Optimizing an antibody Fv against a bacterial ribbon-helix-helix antitoxin, one variant at a time

The target is the antitoxin component of a bacterial toxin-antitoxin system, a ribbon-helix-helix domain protein; the sequence here may be one domain of it. Antitoxins of this kind neutralize a partner toxin.

Target sequence: MMTFKDRYLAGEVEFEAIDDYVEEWNGSDDPRTLAQFLGLNEEEEDVWIEESDEALQALLDSKK

The site is mostly helical. One stretch runs from E14 to S28 and D29, with acidic residues (E16, D19, D20, E23) beside W25, N26 and G27. The other includes L34, W48, I49, S52, D53, E54 and Q57. So the surface is strongly acidic, with a few greasy or aromatic patches.

The binder is an antibody Fv, numbered sequentially along each chain as shown.

Starting design, VH then VL: VH: EVQLVESGGGLVQPGGSLRLSCAASGFTIGGYYIHWVRQAPGKGLEWVAYIRPSRGSTSYADSVKGRFTISADTSKNTAYLQMNSLRAEDTAVYYCARMSLALGYSFDYWGQGTLVTVSS VL: DIQMTQSPSSLSASVGDRVTITCRASQSIGRSLAWYQQKPGKAPKLLIYSASSLQSGVPSRFSGSRSGTDFTLTISSLQPEDFATYYCQQALSLSYGATFGQGTKVEIK

Co-folded model of the target and the binder:
């Protein structure tokens, strides 16, 4: 399965689909961090944790 | 700074109604899940309901289904809990809380709570 | 429905003690467990998310761990400000809502 970031930047899912990926990771033993599972780099992870979901979306949108 | 402020609590008779408000500042509620969590005097925490305002998604605990309705007005950056057919067991402090996706669906910010007392 | 069974209900401890609180889920919840601290008259405060991740601003004496459906909050050296009630919360899925353990009151000995 492609990461959330890959699919979002490709226009295949809406940002709100991030919920489904977080839920999958929550219930899993996947050895990746949540950010790695979503395909986020360090800058994107920091923005998400330190600012907001909205700030992450804006940052990803700037990369389209 | 992120802040949540509850209001609308008070004394009400069994069978009565109240509407609680959760006013948010420092973030836009449309992009988050907002939860209500209650705590009866001297008791533990009990989840009540959530809303995702951008999607209109809602869910309720079985104990309140059919009696409580959660809603939001994004233009006022406020969530609401309409409580109908109130019972003595609904007596509690009601908190609103923001759910963080980045923190694995945990509640990173809480309001100070508003007391609802249901008594004859 | 997922039930969270927390133990003990209360404990007495002295400053400097190592304190361990456990929470058991009635079914698999993966890593989706949070720990909260609550002092009288205050809202809960997030300590640990995703079973073992420390929230920003929380002292490193707090740690969380998981073994299957058993989750542990450990305070390595209890401080005066740590006397409070602690709750676990499952955070697996929006379909299950949020479920809290019954709480553990940590009191001064």
């Amino acid at each position: 399965m492609m990461t959330f970031k890959d699919r979002y930047l490709a226009g295949e899912v809406e940002f709100e689909a991030i919920d489904d990926y977080v839920e999958e990771w929550n219930g899993s033993d996947d050895p990746r961090t949540l950010a790695q599972f979503l395909g986020l780099n360090e800058e994107e992870e920091d923005v998400w944790i330190e600012e907001s979901d909205e700030a992450l979306q804006a940052l990803l949108d700037s990369k389209k | 700074e992120v802040q949540l402020v509850e209001s609308g609590g008070g004394l009400v008779q069994p069978g009565g109604s109240l509407r609680l408000s959760c006013a948010a500042s420092g973030f836009t509620i449309g992009g988050y899940y907002i939860h209500w969590v209650r705590q009866a005097p001297g008791k533990g925490l009990e989840w009540v309901a959530y809303i995702r305002p951008s999607r209109g998604s809602t869910s309720y605990a079985d104990s309140v289904k059919g009696r409580f309705t959660i809603s939001a007005d994004t233009s006022k950056n406020t969530a609401y809990l309409q409580m109908n057919s109130l019972r003595a067991e609904d007596t509690a402090v009601y908190y609103c809380a923001r759910m963080s996706l980045a923190l694995g669906y945990s509640f990173d910010y809480w309001g100070q709570g508003t007391l609802v007392t249901v008594s004859s | 429905d997922i039930q969270m069974t927390q133990s003990p209900s209360s404990l007495s401890a002295s400053v400097g003690d190592r304190v361990t609180i456990t929470c058991r889920a009635s079914q698999s919840i993966g890593r989706s467990l949070a720990w909260y601290q609550q002092k009288p008259g205050k809202a809960p405060k997030l300590l640990i998310y995703s079973a073992s991740s420390l929230q920003s601003g929380v002292p490193s004496r707090f740690s969380g761990s998981r073994s299957g459906t058993d989750f542990t909050l450990t305070i390595s050296s209890l401080q005066p400000e740590d006397f409070a009630t602690y709750y676990c919360q499952q955070a697996l899925s929006l379909s299950y809502g949020a479920t809290f353990g019954q709480g553990t009151k940590v009191e001064i000995k």

At the start, heavy-chain R52 and R55 form salt bridges with target D19, heavy-chain L101 and A102 cover W48, and the light chain gathers around W25 and N26. Every structure and every binding outcome below comes from a structure prediction model; nothing was measured in a lab.

1. The first variant carries one mutation, light-chain G30N in CDR-L1. Predicted binding is stronger, so N30 joins the current lead. G30 has only slight contact with target N26 and G27, whereas N30 hydrogen-bonds to the backbone of N26 and packs against S28. A likely reason is that a polar side chain can use a polar loop where glycine has nothing to offer.

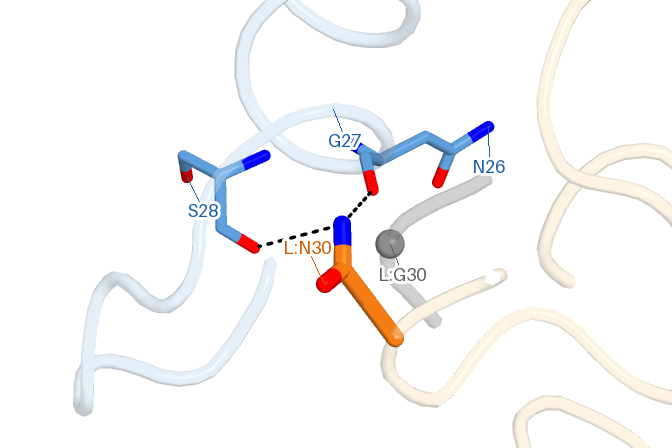
Light-chain G30N beside target N26, G27 and S28, with the old side chain in gray, the new one in orange and the target's residues in blue. Dashes in these pictures mark polar contacts in a single prediction; a bond that most other predictions lack is treated as absent in the text.

2. This variant combines heavy-chain L101I in CDR-H3 with light-chain R31T in CDR-L1. The modelled interaction gets weaker, and the current lead stays. I101 still packs on target V22 and W48 but loses D19. T31 makes only faint contact with W25 and gives up the hydrogen bond R31 made to the backbone of D30. The shorter threonine probably reaches less, but the two mutations can't be separated.

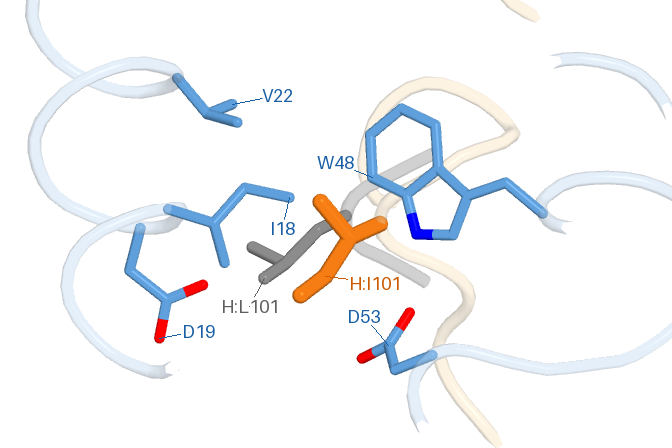
Heavy-chain L101I near target I18, D19, V22, W48 and D53.

3. Here heavy-chain G31R (CDR-H1), heavy-chain G104L (CDR-H3) and light-chain R31Q (CDR-L1) go in together. The modelled interface improves, and all three are carried forward. Heavy-chain R31 now packs on target E54 and hydrogen-bonds to Q57, where glycine had only a weak contact with D53. L104 packs on W25 and N26, where glycine had no steady contact. Light-chain Q31 keeps W25 but loses the bond to D30. The gains plausibly come from side chains filling space glycine left empty, though no single mutation earns the credit.

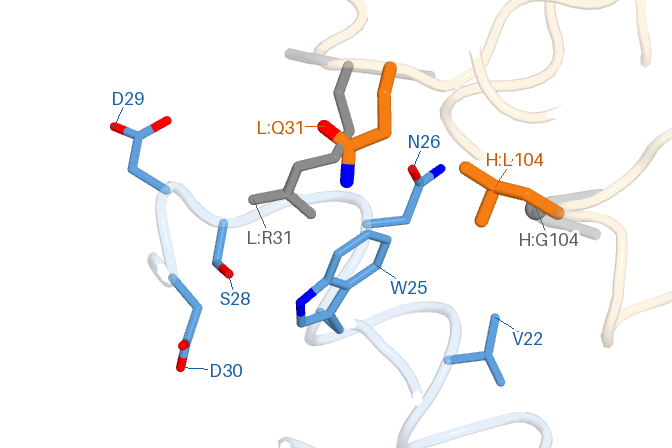
Light-chain R31Q and heavy-chain G104L around target V22, W25, N26, S28, D29 and D30.

4. Heavy-chain R55Y, in CDR-H2, is tested alone. Predicted binding is weaker, so R55 stays. In the current lead, R55 forms salt bridges with target D19 and D20. Y55 instead packs on E16 and hydrogen-bonds to its backbone. The inference is simple: tyrosine makes contacts of its own, but it has no positive charge to offer an acidic patch.

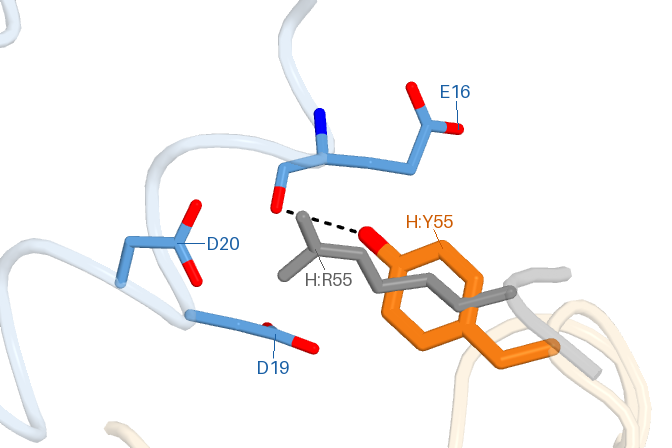
Heavy-chain R55Y facing target E16, D19 and D20.

5. Heavy-chain S54Y (CDR-H2), light-chain S32F (CDR-L1) and light-chain L92Q (CDR-L3) are combined. The modelled interface deteriorates badly, and the lead is unchanged. Y54 still packs on target E16, and Q92 keeps its backbone hydrogen bond to N26. F32 packs on W25 and N26 but loses the hydrogen bond S32 made to N26, while heavy-chain L104 loses both W25 and N26. Bulky F32 may be crowding L104 out, though the variant doesn't isolate it.

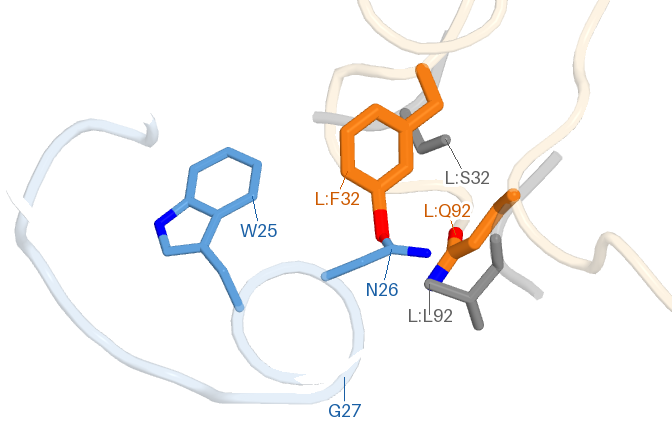
Light-chain S32F and L92Q by target W25, N26 and G27.

6. The same three positions change again: heavy-chain S54T, light-chain S32G and light-chain L92N. Predicted binding is much weaker, and nothing is kept. T54 has just a light touch on target E16, G32 has no steady contact, and N92 holds the backbone hydrogen bond to N26. Light-chain Q31 also loses W25. Glycine has no side chain to replace the hydrogen bond from S32, which may be part of the loss.

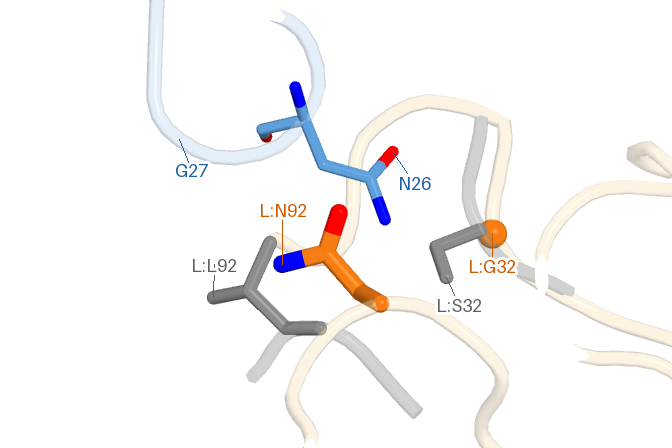
Light-chain L92N and S32G near target N26 and G27.

7. Now heavy-chain A102S and L104G, both in CDR-H3, join light-chain L92Y in CDR-L3. The combination is computed to be strongly unfavorable, so the lead stands. S102 keeps target W48 and I49 and adds a hydrogen bond to the backbone of W48. Y92 packs on G27 but loses the backbone bond to N26. G104 loses W25 and N26 altogether. Giving up that nonpolar contact is a plausible contributor, but Y92 and S102 can't be cleared or blamed here.

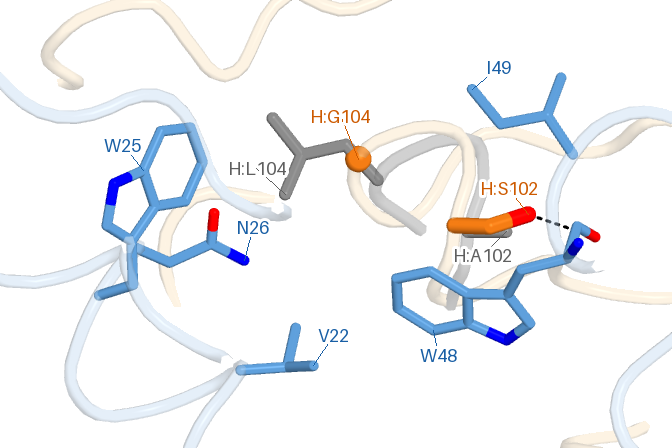
Heavy-chain A102S and L104G against target V22, W25, N26, W48 and I49.

8. This variant has heavy-chain R55D (CDR-H2), heavy-chain A102W (CDR-H3) and light-chain L92F (CDR-L3). The modelled interaction gets far weaker, and the lead remains. The model can't settle on a placement for the variant, so there are no new contacts to read. What is at stake is R55 with target D19 and D20, and A102 with W48 and I49. An aspartate facing two aspartates should repel them, which is a reasonable partial explanation.

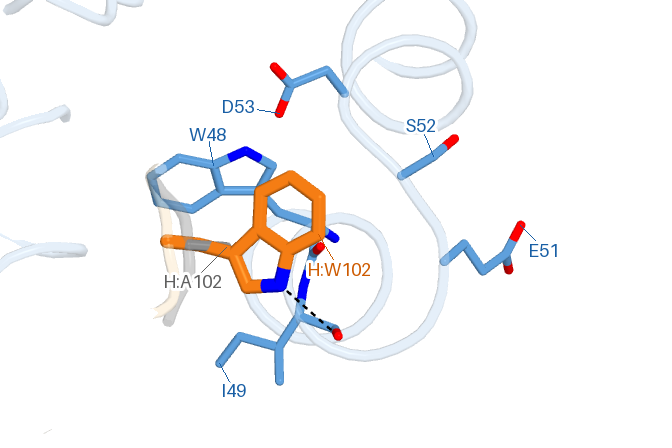
Heavy-chain A102W near target W48, I49, E51, S52 and D53.

9. Heavy-chain R31Y and Y32T in CDR-H1 are paired with heavy-chain L101Y in CDR-H3. Predicted binding is much weaker, and the lead holds. Y31 loses its firm contacts with target E54 and Q57. T32 gives up packing on D53 and E54 along with its hydrogen bonds there. Y101 keeps D19 but drops W48. Small T32 probably can't cover what tyrosine covers, yet the three changes remain entangled.

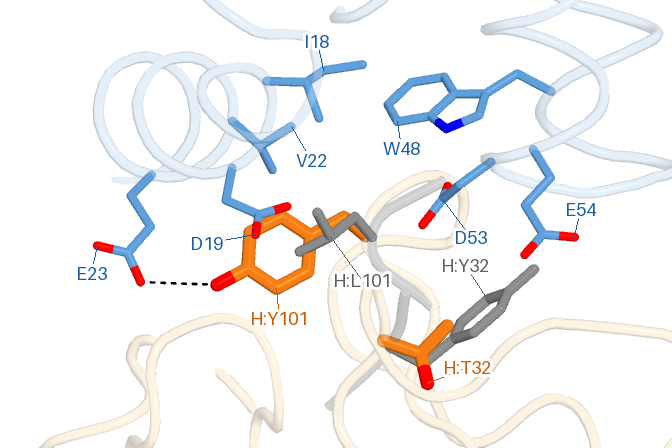
Heavy-chain L101Y and Y32T among target I18, D19, V22, E23, W48, D53 and E54.

10. Heavy-chain Y32W, in CDR-H1, is a single mutation. Predicted binding is essentially unchanged, so the lead keeps Y32. W32 packs on target S52 and E54 and still hydrogen-bonds to E54, but loses the hydrogen bond to the backbone of D53 and the packing on D53. Both residues offer a large aromatic ring with a polar group, which may be why the swap is tolerated.

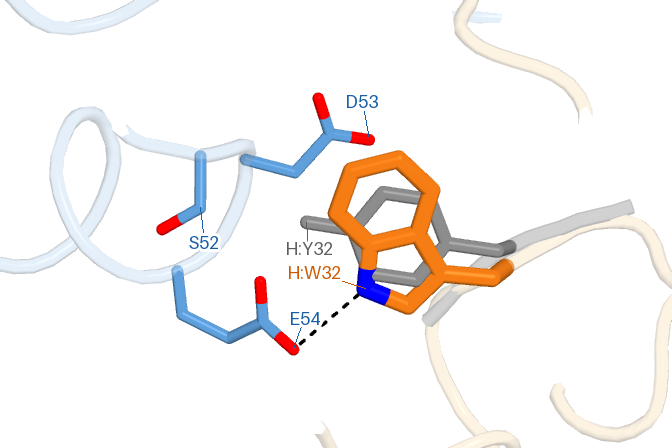
Heavy-chain Y32W at target S52, D53 and E54.

11. Heavy-chain L104F, in CDR-H3, is also tested alone. The modelled interface deteriorates sharply, and L104 stays. F104 still packs on target W25 and picks up L34, but it loses N26. On contacts alone this looks like a near-even trade, so they don't fully explain so large a drop. The bulkier, more rigid ring may simply fit less well.

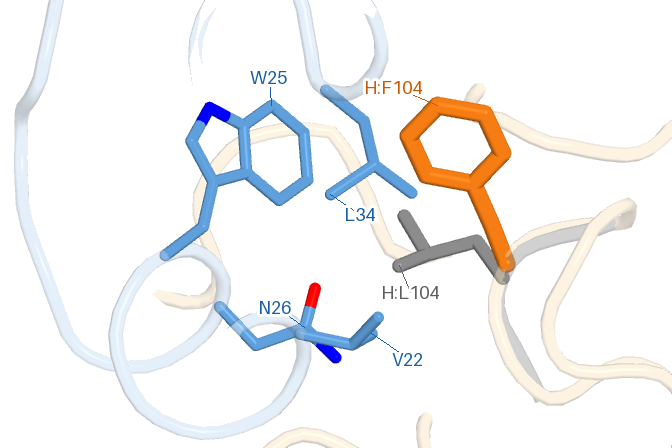
Heavy-chain L104F with target V22, W25, N26 and L34.

12. Three heavy-chain mutations come together: T28F in CDR-H1, S54N in CDR-H2 and A102T in CDR-H3. Predicted binding is far weaker, and none is adopted. The model gives no reliable placement, so the new contacts are unknown. Before the change, T28 grazes target E54, S54 packs on E16, and A102 packs on W48 and I49. Nothing here shows which mutation does the damage.

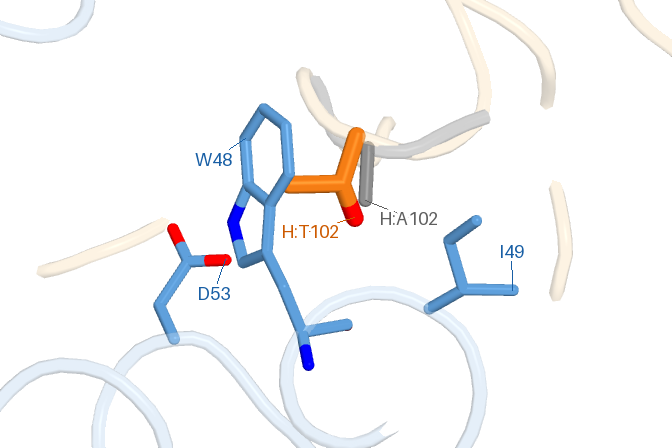
Heavy-chain A102T by target W48, I49 and D53, with the variant laid onto the earlier design's pose.

13. Heavy-chain Y32F (CDR-H1) is combined with light-chain N30R (CDR-L1) and L92D (CDR-L3). The combination is computed to be highly unfavorable, and the lead is untouched. F32 keeps only loose contact with target S52, D53 and E54, and its hydrogen bonds are gone. R30 packs on N26 and still bonds to the backbone of S28, while D92 keeps its backbone bond to N26. Phenylalanine lacks tyrosine's hydroxyl, which likely accounts for the lost hydrogen bonds, if not for the whole decline.

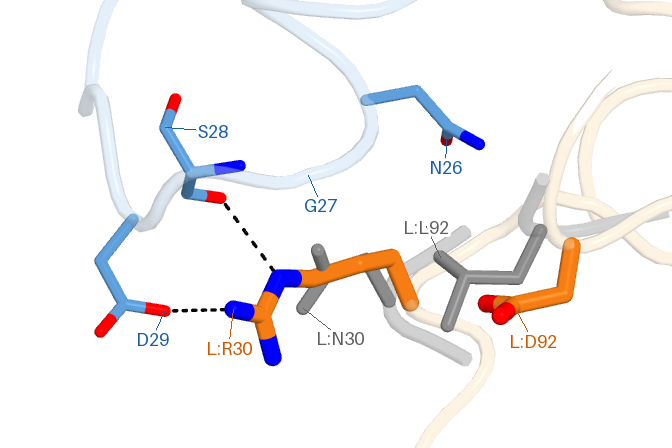
Light-chain N30R and L92D around target N26, G27, S28 and D29.

14. This variant changes heavy-chain R31Q (CDR-H1), R55H (CDR-H2) and A102Y (CDR-H3). The modelled interaction gets much weaker, so the lead carries on. Again the model finds no dependable placement. The contacts put at risk are R31 with target E54 and Q57, R55 with D19 and D20, and A102 with W48 and I49. Replacing two arginines reduces positive charge opposite an acidic surface, a plausible factor alongside the much larger Y102.

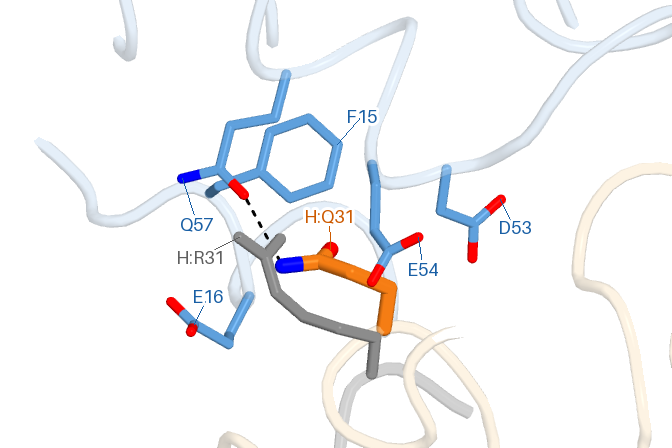
Heavy-chain R31Q near target F15, E16, D53, E54 and Q57.

15. Heavy-chain R31K (CDR-H1), heavy-chain A102R (CDR-H3) and light-chain Q31R (CDR-L1) are introduced together. Predicted binding is far weaker, and the lead is retained. No trustworthy placement emerges here either. Since K31 keeps the positive charge and R102 and R31 add more, loss of charge can't be the explanation. A long, charged R102 beside target W48 and I49 is one suspect, but it isn't isolated.

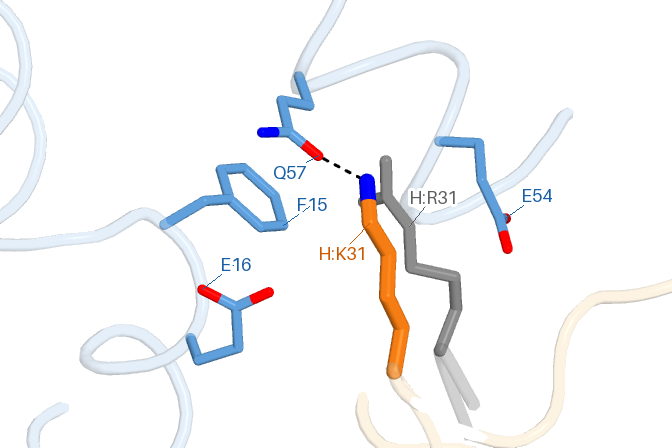
Heavy-chain R31K facing target F15, E16, E54 and Q57.

16. Two light-chain mutations are paired: Y49W, in the framework, and L92Y, in CDR-L3. The modelled interface improves, and both enter the current lead. W49 packs on target I49, which Y49 only grazes. Y92 keeps the backbone hydrogen bond to N26 and adds packing on N26 and G27, outweighing the loss of light-chain S93's bond to E23. Larger aromatic surfaces probably help, and Y92 evidently isn't harmful in every context, despite its earlier appearance in a losing combination.

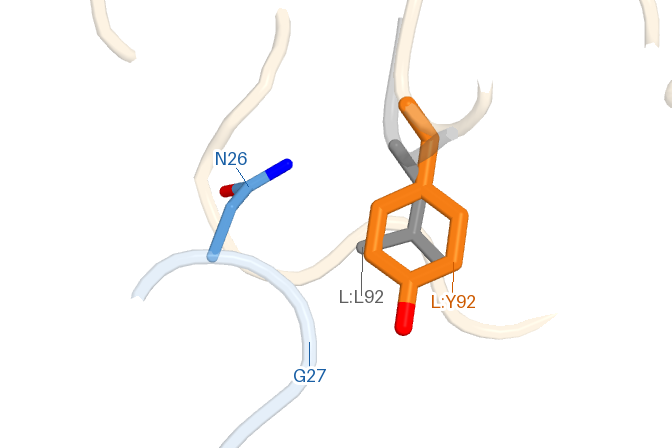
Light-chain L92Y with target N26 and G27.

17. Heavy-chain R31H and Y33R, both in CDR-H1, are joined by light-chain A91S in CDR-L3. Predicted binding is stronger, and all three are kept. H31 packs on target F15, D53 and E54 and holds the hydrogen bond to Q57, though R31's salt bridge with E16 goes. R33 replaces tyrosine's contacts at D19 with salt bridges to D19 and E23. S91 makes a backbone hydrogen bond to N26. Moving positive charge to position 33, between two acids, is the likeliest benefit, but the credit is shared.

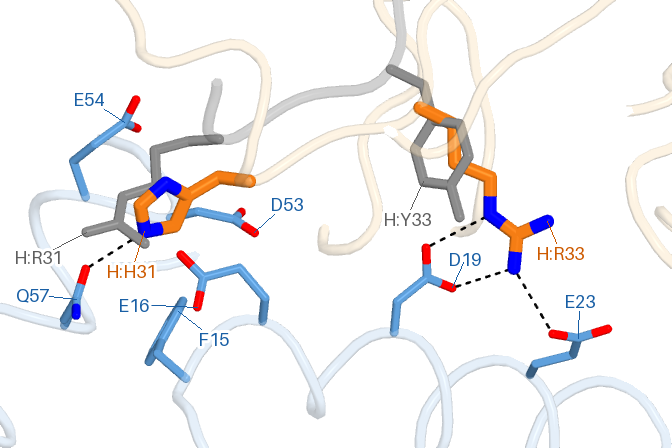
Heavy-chain R31H and Y33R among target F15, E16, D19, E23, D53, E54 and Q57.

18. Heavy-chain R55N (CDR-H2) and A102P (CDR-H3) are tried together. The modelled interface deteriorates severely, and the lead stays as it is. N55 has no steady contact, so the salt bridge from R55 to target D20 is lost. P102 still packs on W48 and I49, while L104 loses N26. Neutral asparagine can't replace arginine's charge, which fits the result, though proline's part is unresolved.

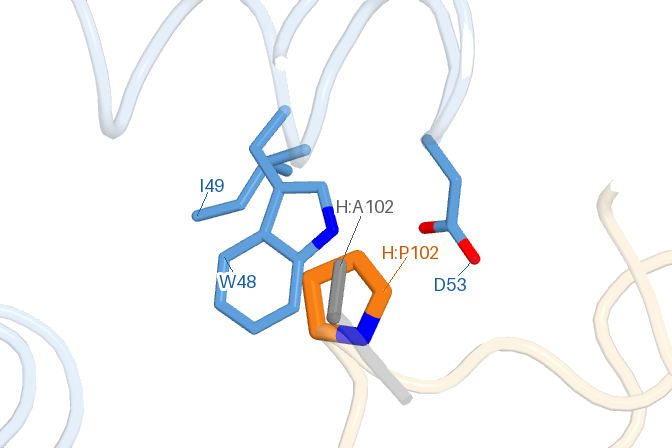
Heavy-chain A102P beside target W48, I49 and D53.

The best design is therefore the variant from paragraph 17, predicted to bind far more strongly than the start, with a confidently modelled interface. Whether it really binds is unknown.

Final design, VH then VL: VH: EVQLVESGGGLVQPGGSLRLSCAASGFTIGHYRIHWVRQAPGKGLEWVAYIRPSRGSTSYADSVKGRFTISADTSKNTAYLQMNSLRAEDTAVYYCARMSLALLYSFDYWGQGTLVTVSS VL: DIQMTQSPSSLSASVGDRVTITCRASQSINQSLAWYQQKPGKAPKLLIWSASSLQSGVPSRFSGSRSGTDFTLTISSLQPEDFATYYCQQSYSLSYGATFGQGTKVEIK

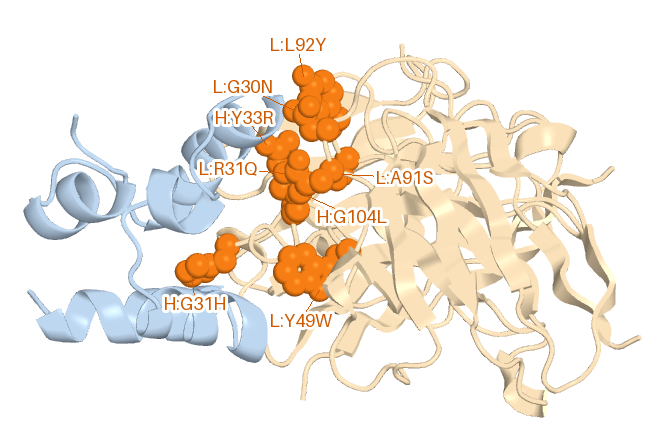
The whole final complex, with the target in pale blue, the binder in pale orange and the side chains that differ from the start as orange spheres.

What does this target want from a binder? The predictions favor positive charge against its acidic helix. Heavy-chain R52, R55 and R33 pair with target D19, D20 and E23. R55 has the clearest support: tyrosine alone weakens predicted binding, and aspartate, histidine and asparagine all sit in losing combinations. Charge isn't a universal fix, though, since a variant that added arginines at heavy-chain 102 and light-chain 31 fared badly.

Around target W25 and N26, they favor leucine at heavy-chain 104: phenylalanine alone is much worse, and glycine appears in a losing combination. Heavy-chain 102 is best left as alanine against W48 and I49, because all six replacements tried sit in losing combinations, though none was tested alone. The same caution applies to keeping heavy-chain L101 and S54, and light-chain S32.

Near D53 and E54, heavy-chain 32 wants a large aromatic side chain that can also hydrogen-bond; tyrosine and tryptophan score alike. Next to it, histidine at 31 does well in company with R33. On the light chain, N30 is supported on its own, while W49, Y92 and S91 are supported only as parts of winning combinations. Avoid, above all, removing the arginine at heavy-chain 55 or forcing a bulkier ring into heavy-chain 104.